Researcher: The target is a CAP domain-containing protein from Phytoactinopolyspora halotolerans.

Target sequence: MEDRVVELTNDERRAHGCEDLHVDDRLHQAAQSHSDDMAERNYMSHTSPEGEGPGDRAEAAGYPRWSGENIAMGYTTAEAVVEGWMKSEGHRANILNCESAAIGVGVAEGDDGIYWTQLFGYE

Starting nanobody, numbered sequentially along the chain: EVQLVESGGGLVQAGGSLRLSCAASGSISSISQMGWYRQAPGKQRVVVASIFSGGTTFYSNSVKGRFTISRDNAKNTVYLQMNSLKPEDTAVYYCWLENIDYDEYWGQGTQVTVSS

Structure prediction before any mutation:
């Protein structure tokens, strides 16, 4: 699922004229950690209950310059989640930011549904 | 300062319906998403449903097919239509808002009680 999200994201970027994103293990670690936490504690927010945001997670994973984050819950396929993000102006803007160079994706299944995190960076 | 005011809670018998409303007011930057959380007695507050500014909706598995979230962007108001209510839906329901800067705002909550 995670690799398919990256593939579909790059398809949208190429259609818009942006270069492909490469997967960064640090962004993946940050994104996976967030999806795991959302699934475990059943919240749908960029900010954890302790107040940690995407920048805090990226920094903790050793990644210096994050550029955006998309989240979702309840989608069961990579195709559905990327389509959903592309229909939302703010989410689409993160995907189509041609200045972004790297991506990490995290997917976690919880009792309440599947949680998705897509984290971008400039490097 | 942002304020969120919930309404529409109450007591209902199992199988019944309720509609919650939440109006956002104050100094609101661009809204990214609005939604509903609930907290049952002795449990953690958990997400029920959310809706993004573009209309995309998300639901927890426990409410899919029974609850519908919608919003009126002109009024900065979010609604939760709750059908086929079960005793397990008994909780305090909190309105929640996230802006594009990831600031979060919470209402004071409204009680929903579903009797068997």

Modeller: All structures and binding outcomes here are computer predictions, not measurements.

Researcher: What happens with E98→Y and E104→Q, both in the binder's CDR3?

Modeller: This design is predicted to bind far more weakly than the start. Both glutamates originally hydrogen-bond to target S45, and E98 also bonds to the backbone of target H46. The variant has no reliable placement on the target. Losing those carboxylates may be the cause, but the two changes cannot be separated here.

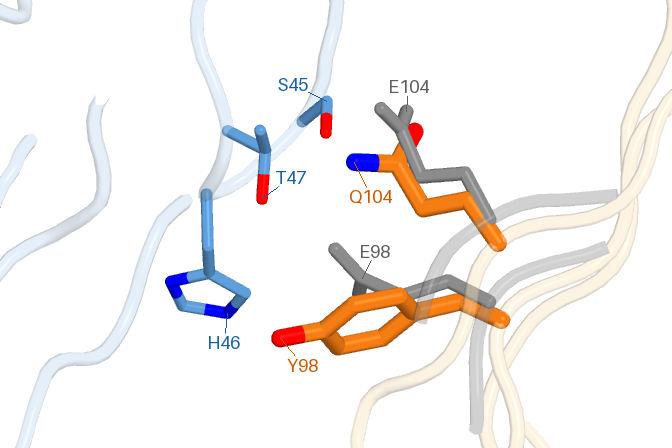
E98→Y and E104→Q overlaid on the earlier pose, with old side chains gray, new ones orange, and target S45, H46 and T47 blue. The close-ups each come from a single predicted structure, whose polar contacts are dashed; a bond that most other predictions lack is treated as absent in the text.

Researcher: And Y102→G, in the same loop?

Modeller: Predicted binding is much weaker. The tyrosine rests against target H46, P54 and W66, while its backbone hydrogen-bonds to target T47. With glycine, no dependable complex emerges. Removing the ring probably costs contact surface and may also loosen the loop.

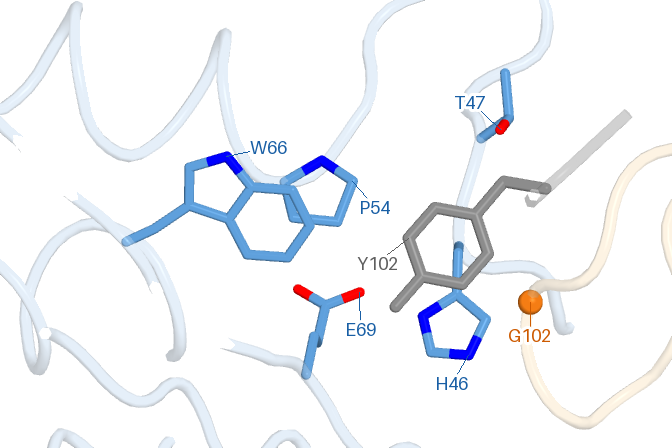
Y102→G beside target H46, T47, P54 and W66.

Researcher: What about I100→R, also in CDR3?

Modeller: It is predicted to bind about as tightly as the start, which remains the best design so far. Neither residue keeps a lasting contact with the target, which may explain why trading a hydrophobic side chain for a charged one matters so little.

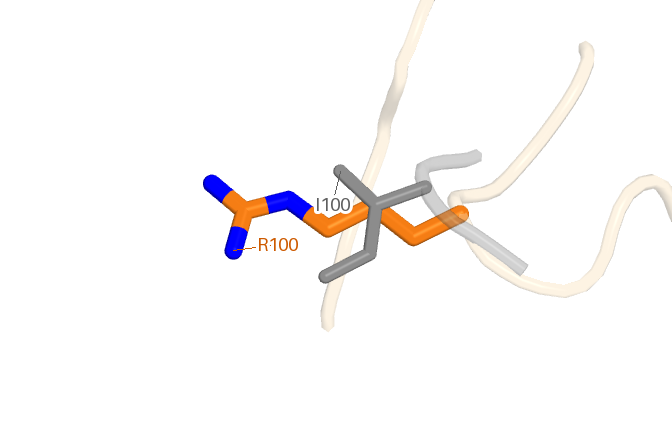
I100→R, with no target residue near enough to show.

Researcher: How does F58→L in CDR2 fare?

Modeller: It is predicted to bind more tightly and becomes the best design so far. Phenylalanine lies against target M44, A72, M73 and Y75, whereas leucine keeps only Y75 in this structure. Binder F52 shifts from target M44 to W85 and S88, and binder Y102 trades target T47 and P54 for a hydrogen bond to the backbone of target E69. The smaller hydrophobic side chain may let the binder settle more comfortably.

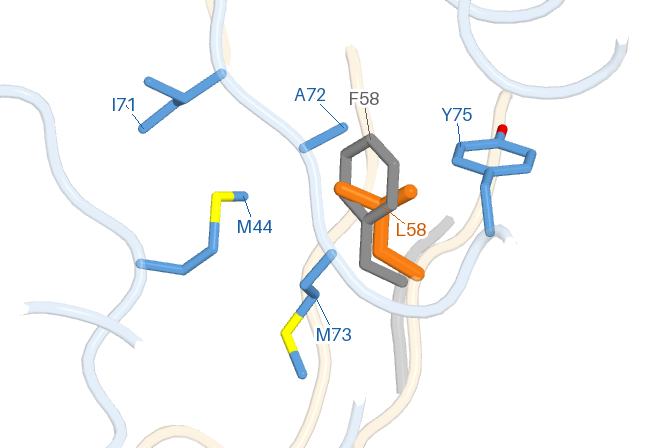
F58→L among target M44, A72, M73 and Y75.

Researcher: With L58 carried forward, what does E98→N do?

Modeller: The binder is expected to bind far more weakly. E98 sits against target H46 and hydrogen-bonds to its backbone and to target S45, but the asparagine variant finds no convincing position. Since this change comes alone, it suggests that the site needs glutamate's reach, its charge, or both.

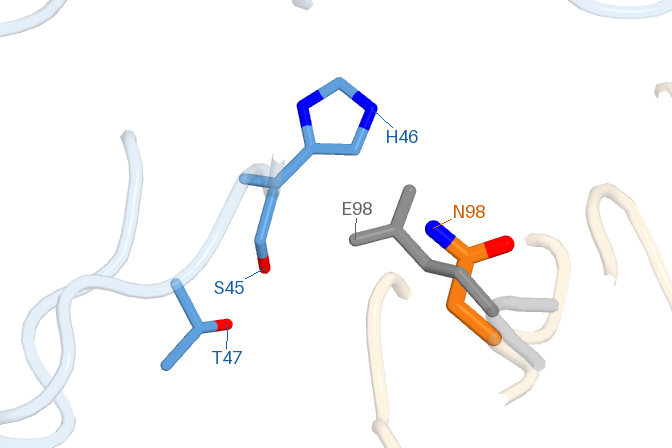
E98→N next to target S45, H46 and T47.

Researcher: Suppose E98→V comes together with Y102→H.

Modeller: The prediction is much weaker binding, with no trustworthy arrangement of the pair. Valine cannot make the side-chain hydrogen bonds that E98 offers target S45 and H46. Histidine is smaller than Y102, which contacts target H46 and W66 and bonds to the backbone of target E69. Either change could contribute.

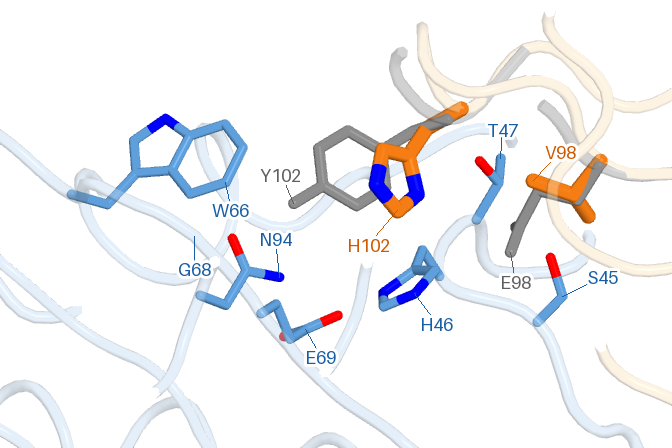
E98→V and Y102→H overlaid on the earlier pose, near target S45, H46, W66 and E69.

Researcher: What does E104→Y do on its own?

Modeller: It is predicted to bind far more weakly. E104 hydrogen-bonds to target S45, and with tyrosine the binder's position becomes uncertain. Tyrosine can form hydrogen bonds too, but its bulky ring may be unable to present the hydroxyl in the same place.

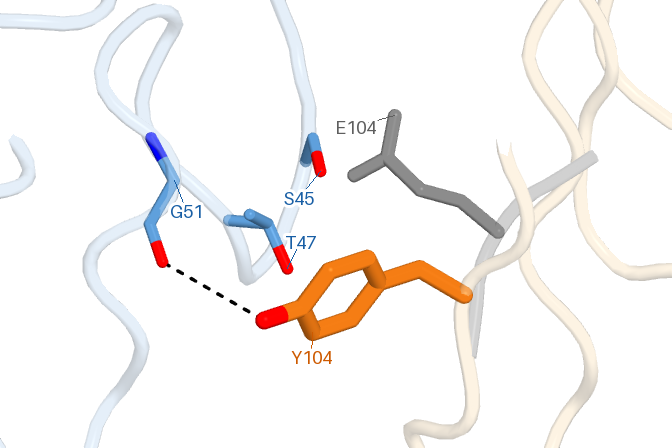
E104→Y near target S45, T47 and G51.

Researcher: Back in CDR2, what about G54→T?

Modeller: Modelled binding is far weaker. G54 only brushes target K87 and S88, and the threonine variant cannot be placed reliably. Such faint contacts do not explain the loss. There may be little room for a side chain, or the loop may need a backbone shape that glycine adopts most easily.

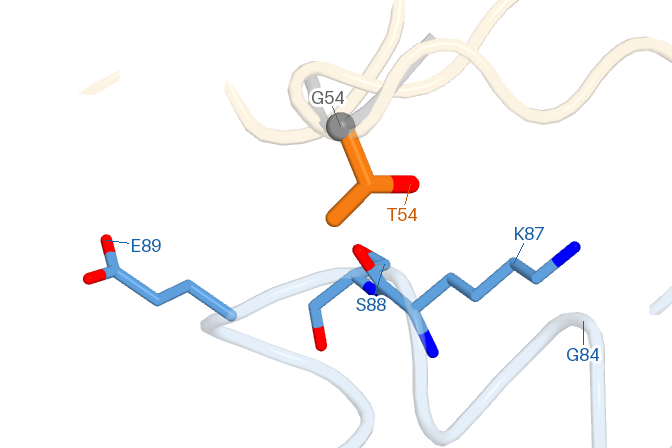
G54→T overlaid on the earlier pose, by target G84, K87, S88 and E89.

Researcher: And Q33→R in CDR1, combined with E104→Q?

Modeller: That design is predicted to bind much more weakly. Beforehand, Q33 grazes target M44 and I71, and E104 bonds to target S45; afterwards, there is no well-defined complex. A long, charged arginine may sit poorly beside those hydrophobic residues, though its effect is not separated from that of Q104.

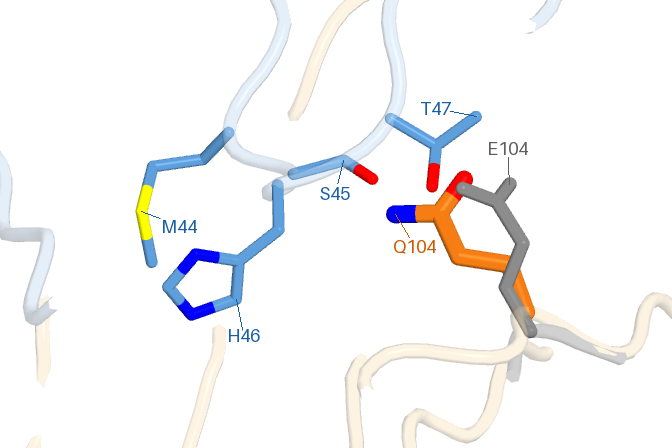
E104→Q overlaid on the earlier pose, alongside target M44, S45, H46 and T47.

Researcher: What follows from S50→L and F52→L in CDR2?

Modeller: Predicted binding weakens sharply. L50 makes fuller contact with target M44 than serine does, and binder N61 gains a hydrogen bond to the backbone of target D111. However, F52 meets target W85, S88 and H91, while L52 retains only H91. The lost aromatic surface may outweigh the gains, or L50 may itself crowd the site.

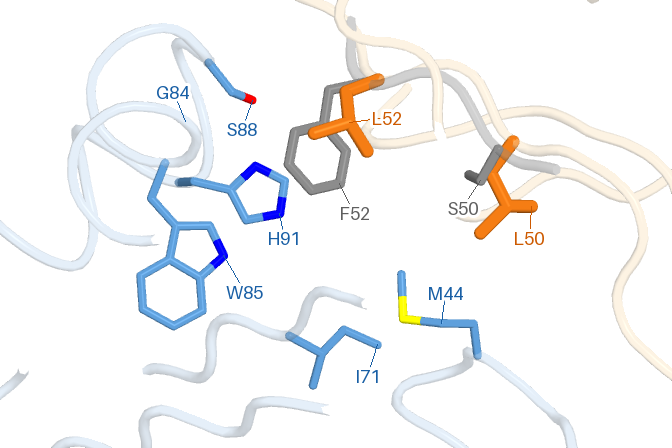
S50→L and F52→L with target M44, W85, S88 and H91.

Researcher: What if F52→L is paired with T57→W, also in CDR2?

Modeller: This pair is also predicted to bind far more weakly. In place of the ring's close contacts, L52 merely skims target Y75, G84 and H91. T57 lightly touches target Y75, but tryptophan finds no steady partner. Binder L58 and N61 gain contacts with target M73 and D111 respectively, yet binder W96 leaves target S45 and binder E98 loses its bond to the target H46 backbone. The disturbance thus seems to reach CDR3.

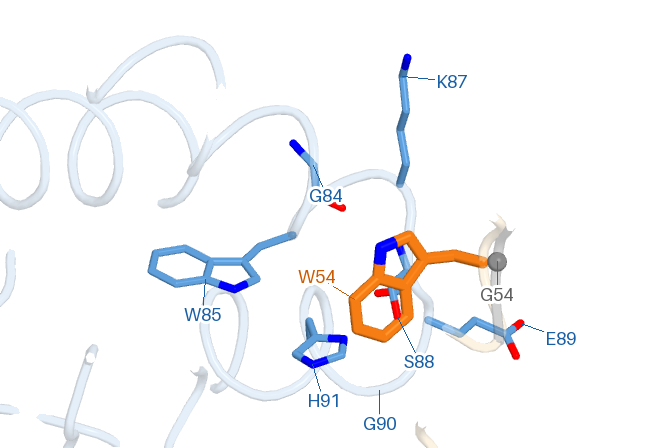
G54→W overlaid on the earlier pose, near target K87, S88, E89 and H91.

Researcher: That outcome concerns F52→L with T57→W. What about the design just before it, G54→W?

Modeller: G54→W is predicted to bind much more weakly than the best design so far. Glycine's light touch on target K87 and S88 gives way to an unresolved complex. As with threonine, crowding or a strained turn is plausible. Neither this design nor the F52→L and T57→W pair is carried forward.

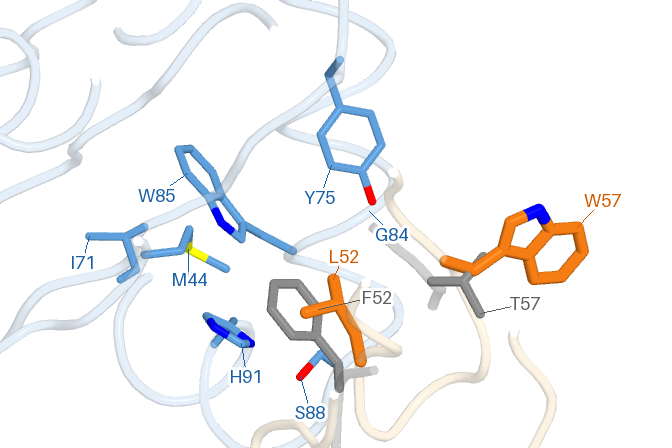
F52→L and T57→W amid target Y75, G84, W85, S88 and H91.

Researcher: How about S32→N in CDR1 together with F52→L?

Modeller: It is predicted to bind more weakly, though the drop is smaller than for the other L52 designs. N32 extends serine's faint contact with target H91 to S88 and G90, while L52 keeps target H91 but loses W85 and S88. Target M44 meets binder L58 instead of V47, and binder E98 bonds to the side chain of target H46 instead of its backbone. The shared F52→L is a likely cause, although it never appears alone.

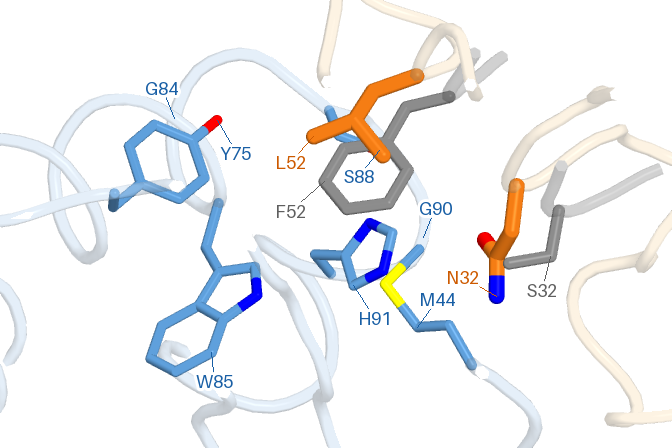
S32→N and F52→L near target W85, S88, G90 and H91.

Researcher: What do T56→L in CDR2 and E104→N in CDR3 do?

Modeller: Together they are predicted to bind more tightly, giving a new best design so far. T56 only grazes target Y75, G84 and K87, whereas leucine settles against Y75 and G84. N104 preserves the hydrogen bond to target S45, so that bond does not require a negative charge.

Elsewhere, binder Q33 gains a bond to the backbone of target M44, and binder V47 contacts target N42. Binder F52 returns from target W85 and S88 to M44, and binder Y102 leaves target W66. Better hydrophobic contact from L56 is a plausible reason for the gain, but neither change is isolated.

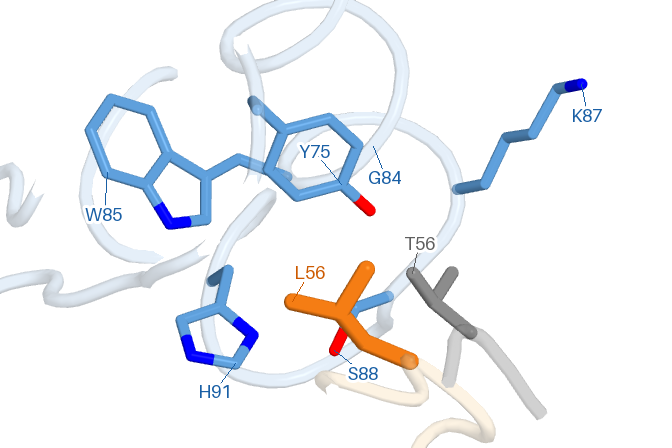
T56→L beside target Y75, G84 and K87.

Researcher: Keeping L56 and N104, what happens with L58→F and E98→G?

Modeller: Computed binding is far weaker, and the binder has no dependable position. In the best design so far, L58 contacts target M44, A72, M73 and Y75, while E98 bonds to target S45 and H46. The starting design accommodates F58, so removing the glutamate side chain is the likelier cause, in keeping with E98→N.

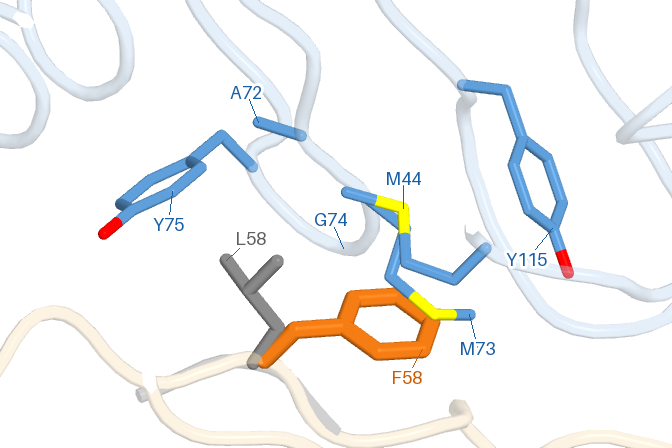
L58→F overlaid on the earlier pose, among target M44, A72, M73 and Y75.

Researcher: And G54→D with L56→Y, both in CDR2?

Modeller: This design is expected to bind much more weakly. G54 lies just within reach of target K87, S88 and E89, and L56 rests on target Y75 and G84. The variant yields no credible complex. Losing glycine fits the earlier results at position 54, and aspartate might also repel target E89, but the tyrosine's share is unknown.

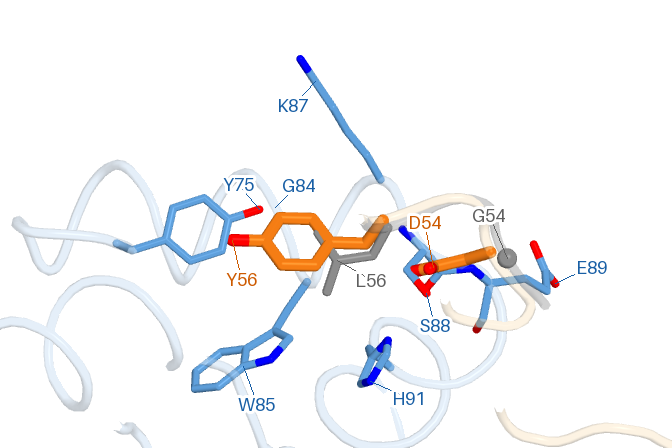
G54→D and L56→Y overlaid on the earlier pose, by target Y75, G84, K87 and E89.

Researcher: What about W96→Q in CDR3?

Modeller: It is predicted to bind more tightly and takes over as the best design so far. Tryptophan presses against target S45, while glutamine only brushes target M44 and S45. Binder E98 gains a hydrogen bond to the backbone of target T47. A smaller, polar neighbour may give E98 better access to this target loop.

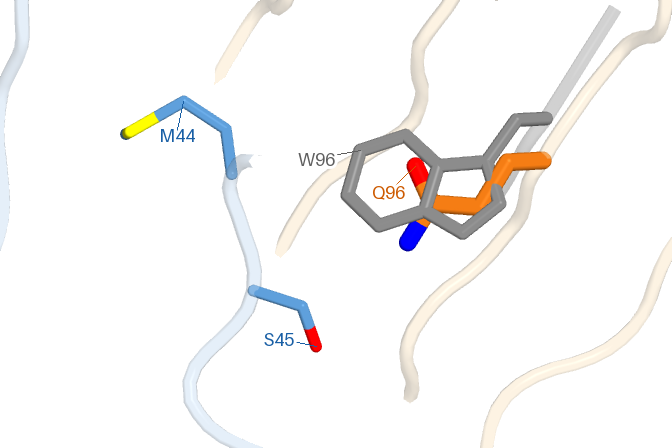
W96→Q next to target M44 and S45.

Researcher: With Q96 retained, how do L56→M and L58→F compare?

Modeller: Predicted binding is essentially unchanged, so neither is kept. L56 now contacts target G84 and H91, and methionine adds target Y75, W85 and S88. F58 adds target M73 to leucine's M44, A72 and Y75. The wider contacts do not explain the flat result, and the two changes might offset each other.

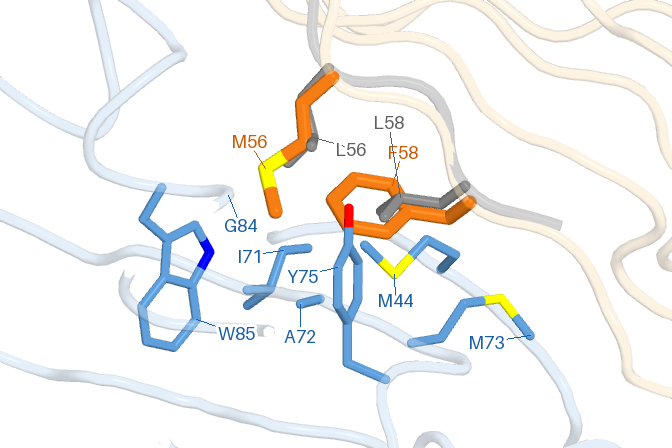
L56→M and L58→F with target M44, M73, Y75, G84 and W85.

Researcher: What do L58→I in CDR2 and D101→E in CDR3 give?

Modeller: The design is predicted to bind more tightly, and both changes are kept. Isoleucine retains target M44 and A72 but exchanges Y75 for M73, while the backbone of binder T57 gains a hydrogen bond to target Y75. Neither D101 nor E101 has a lasting target contact. Isoleucine's different branching may suit this hydrophobic patch, though an indirect effect of E101 cannot be excluded.

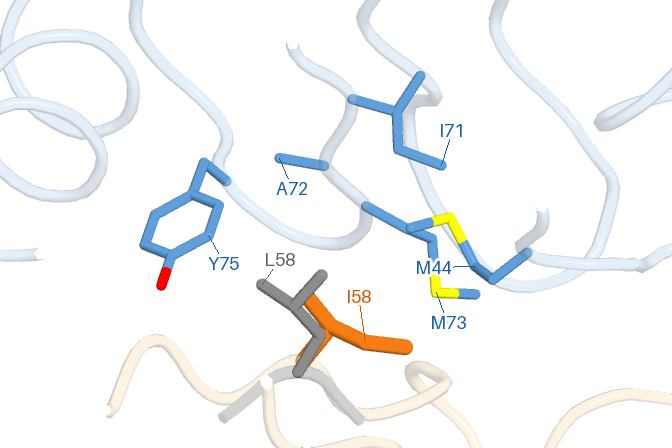
L58→I among target M44, A72, M73 and Y75.

Researcher: Which design is best overall?

Modeller: That last one, which is predicted to bind far more tightly than the start and has a confidently modelled interface. It carries T56→L, F58→I, W96→Q, D101→E and E104→N.

Final sequence: EVQLVESGGGLVQAGGSLRLSCAASGSISSISQMGWYRQAPGKQRVVVASIFSGGLTIYSNSVKGRFTISRDNAKNTVYLQMNSLKPEDTAVYYCQLENIEYDNYWGQGTQVTVSS

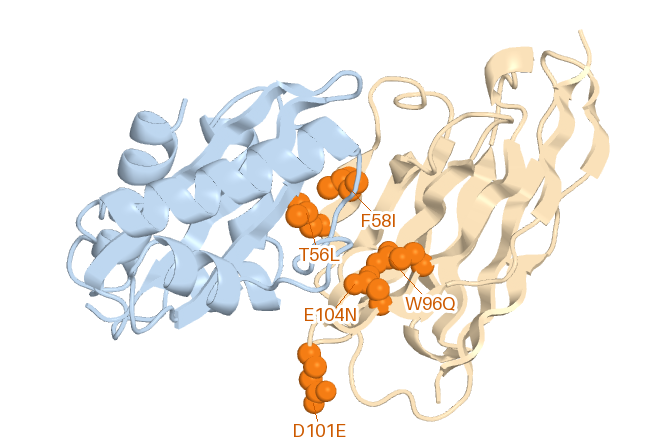
The whole final complex, with the target pale blue, the binder pale orange, and side chains that differ from the start as orange spheres.

Researcher: What does this target want from a binder?

Modeller: At the target's S45–T47 loop, the predictions favor precise polar partners: glutamate at binder position 98, a compact hydrogen-bonding residue such as asparagine at 104, and glutamine over tryptophan at 96. They also favor the ring of binder Y102 against target H46 and P54.

Across target M44, I71, A72, M73, Y75 and H91, they favor a hydrophobic CDR2 face, with aromatic F52 and medium-sized aliphatic residues at 56 and 58. The binder's framework contributes too, although no change probes it. Y37, V46 and V47 meet target N42–M44, S60 to S62 hydrogen-bond to target D112, and K64 bonds to the backbone of target G74.

The predictions argue against replacing binder E98 or G54, stripping the ring from 102 or probably 52, and placing a bulky ring at 104. Extra contact alone does not ensure tighter predicted binding, and smaller side chains at 58 and 96 fare better than the original aromatics.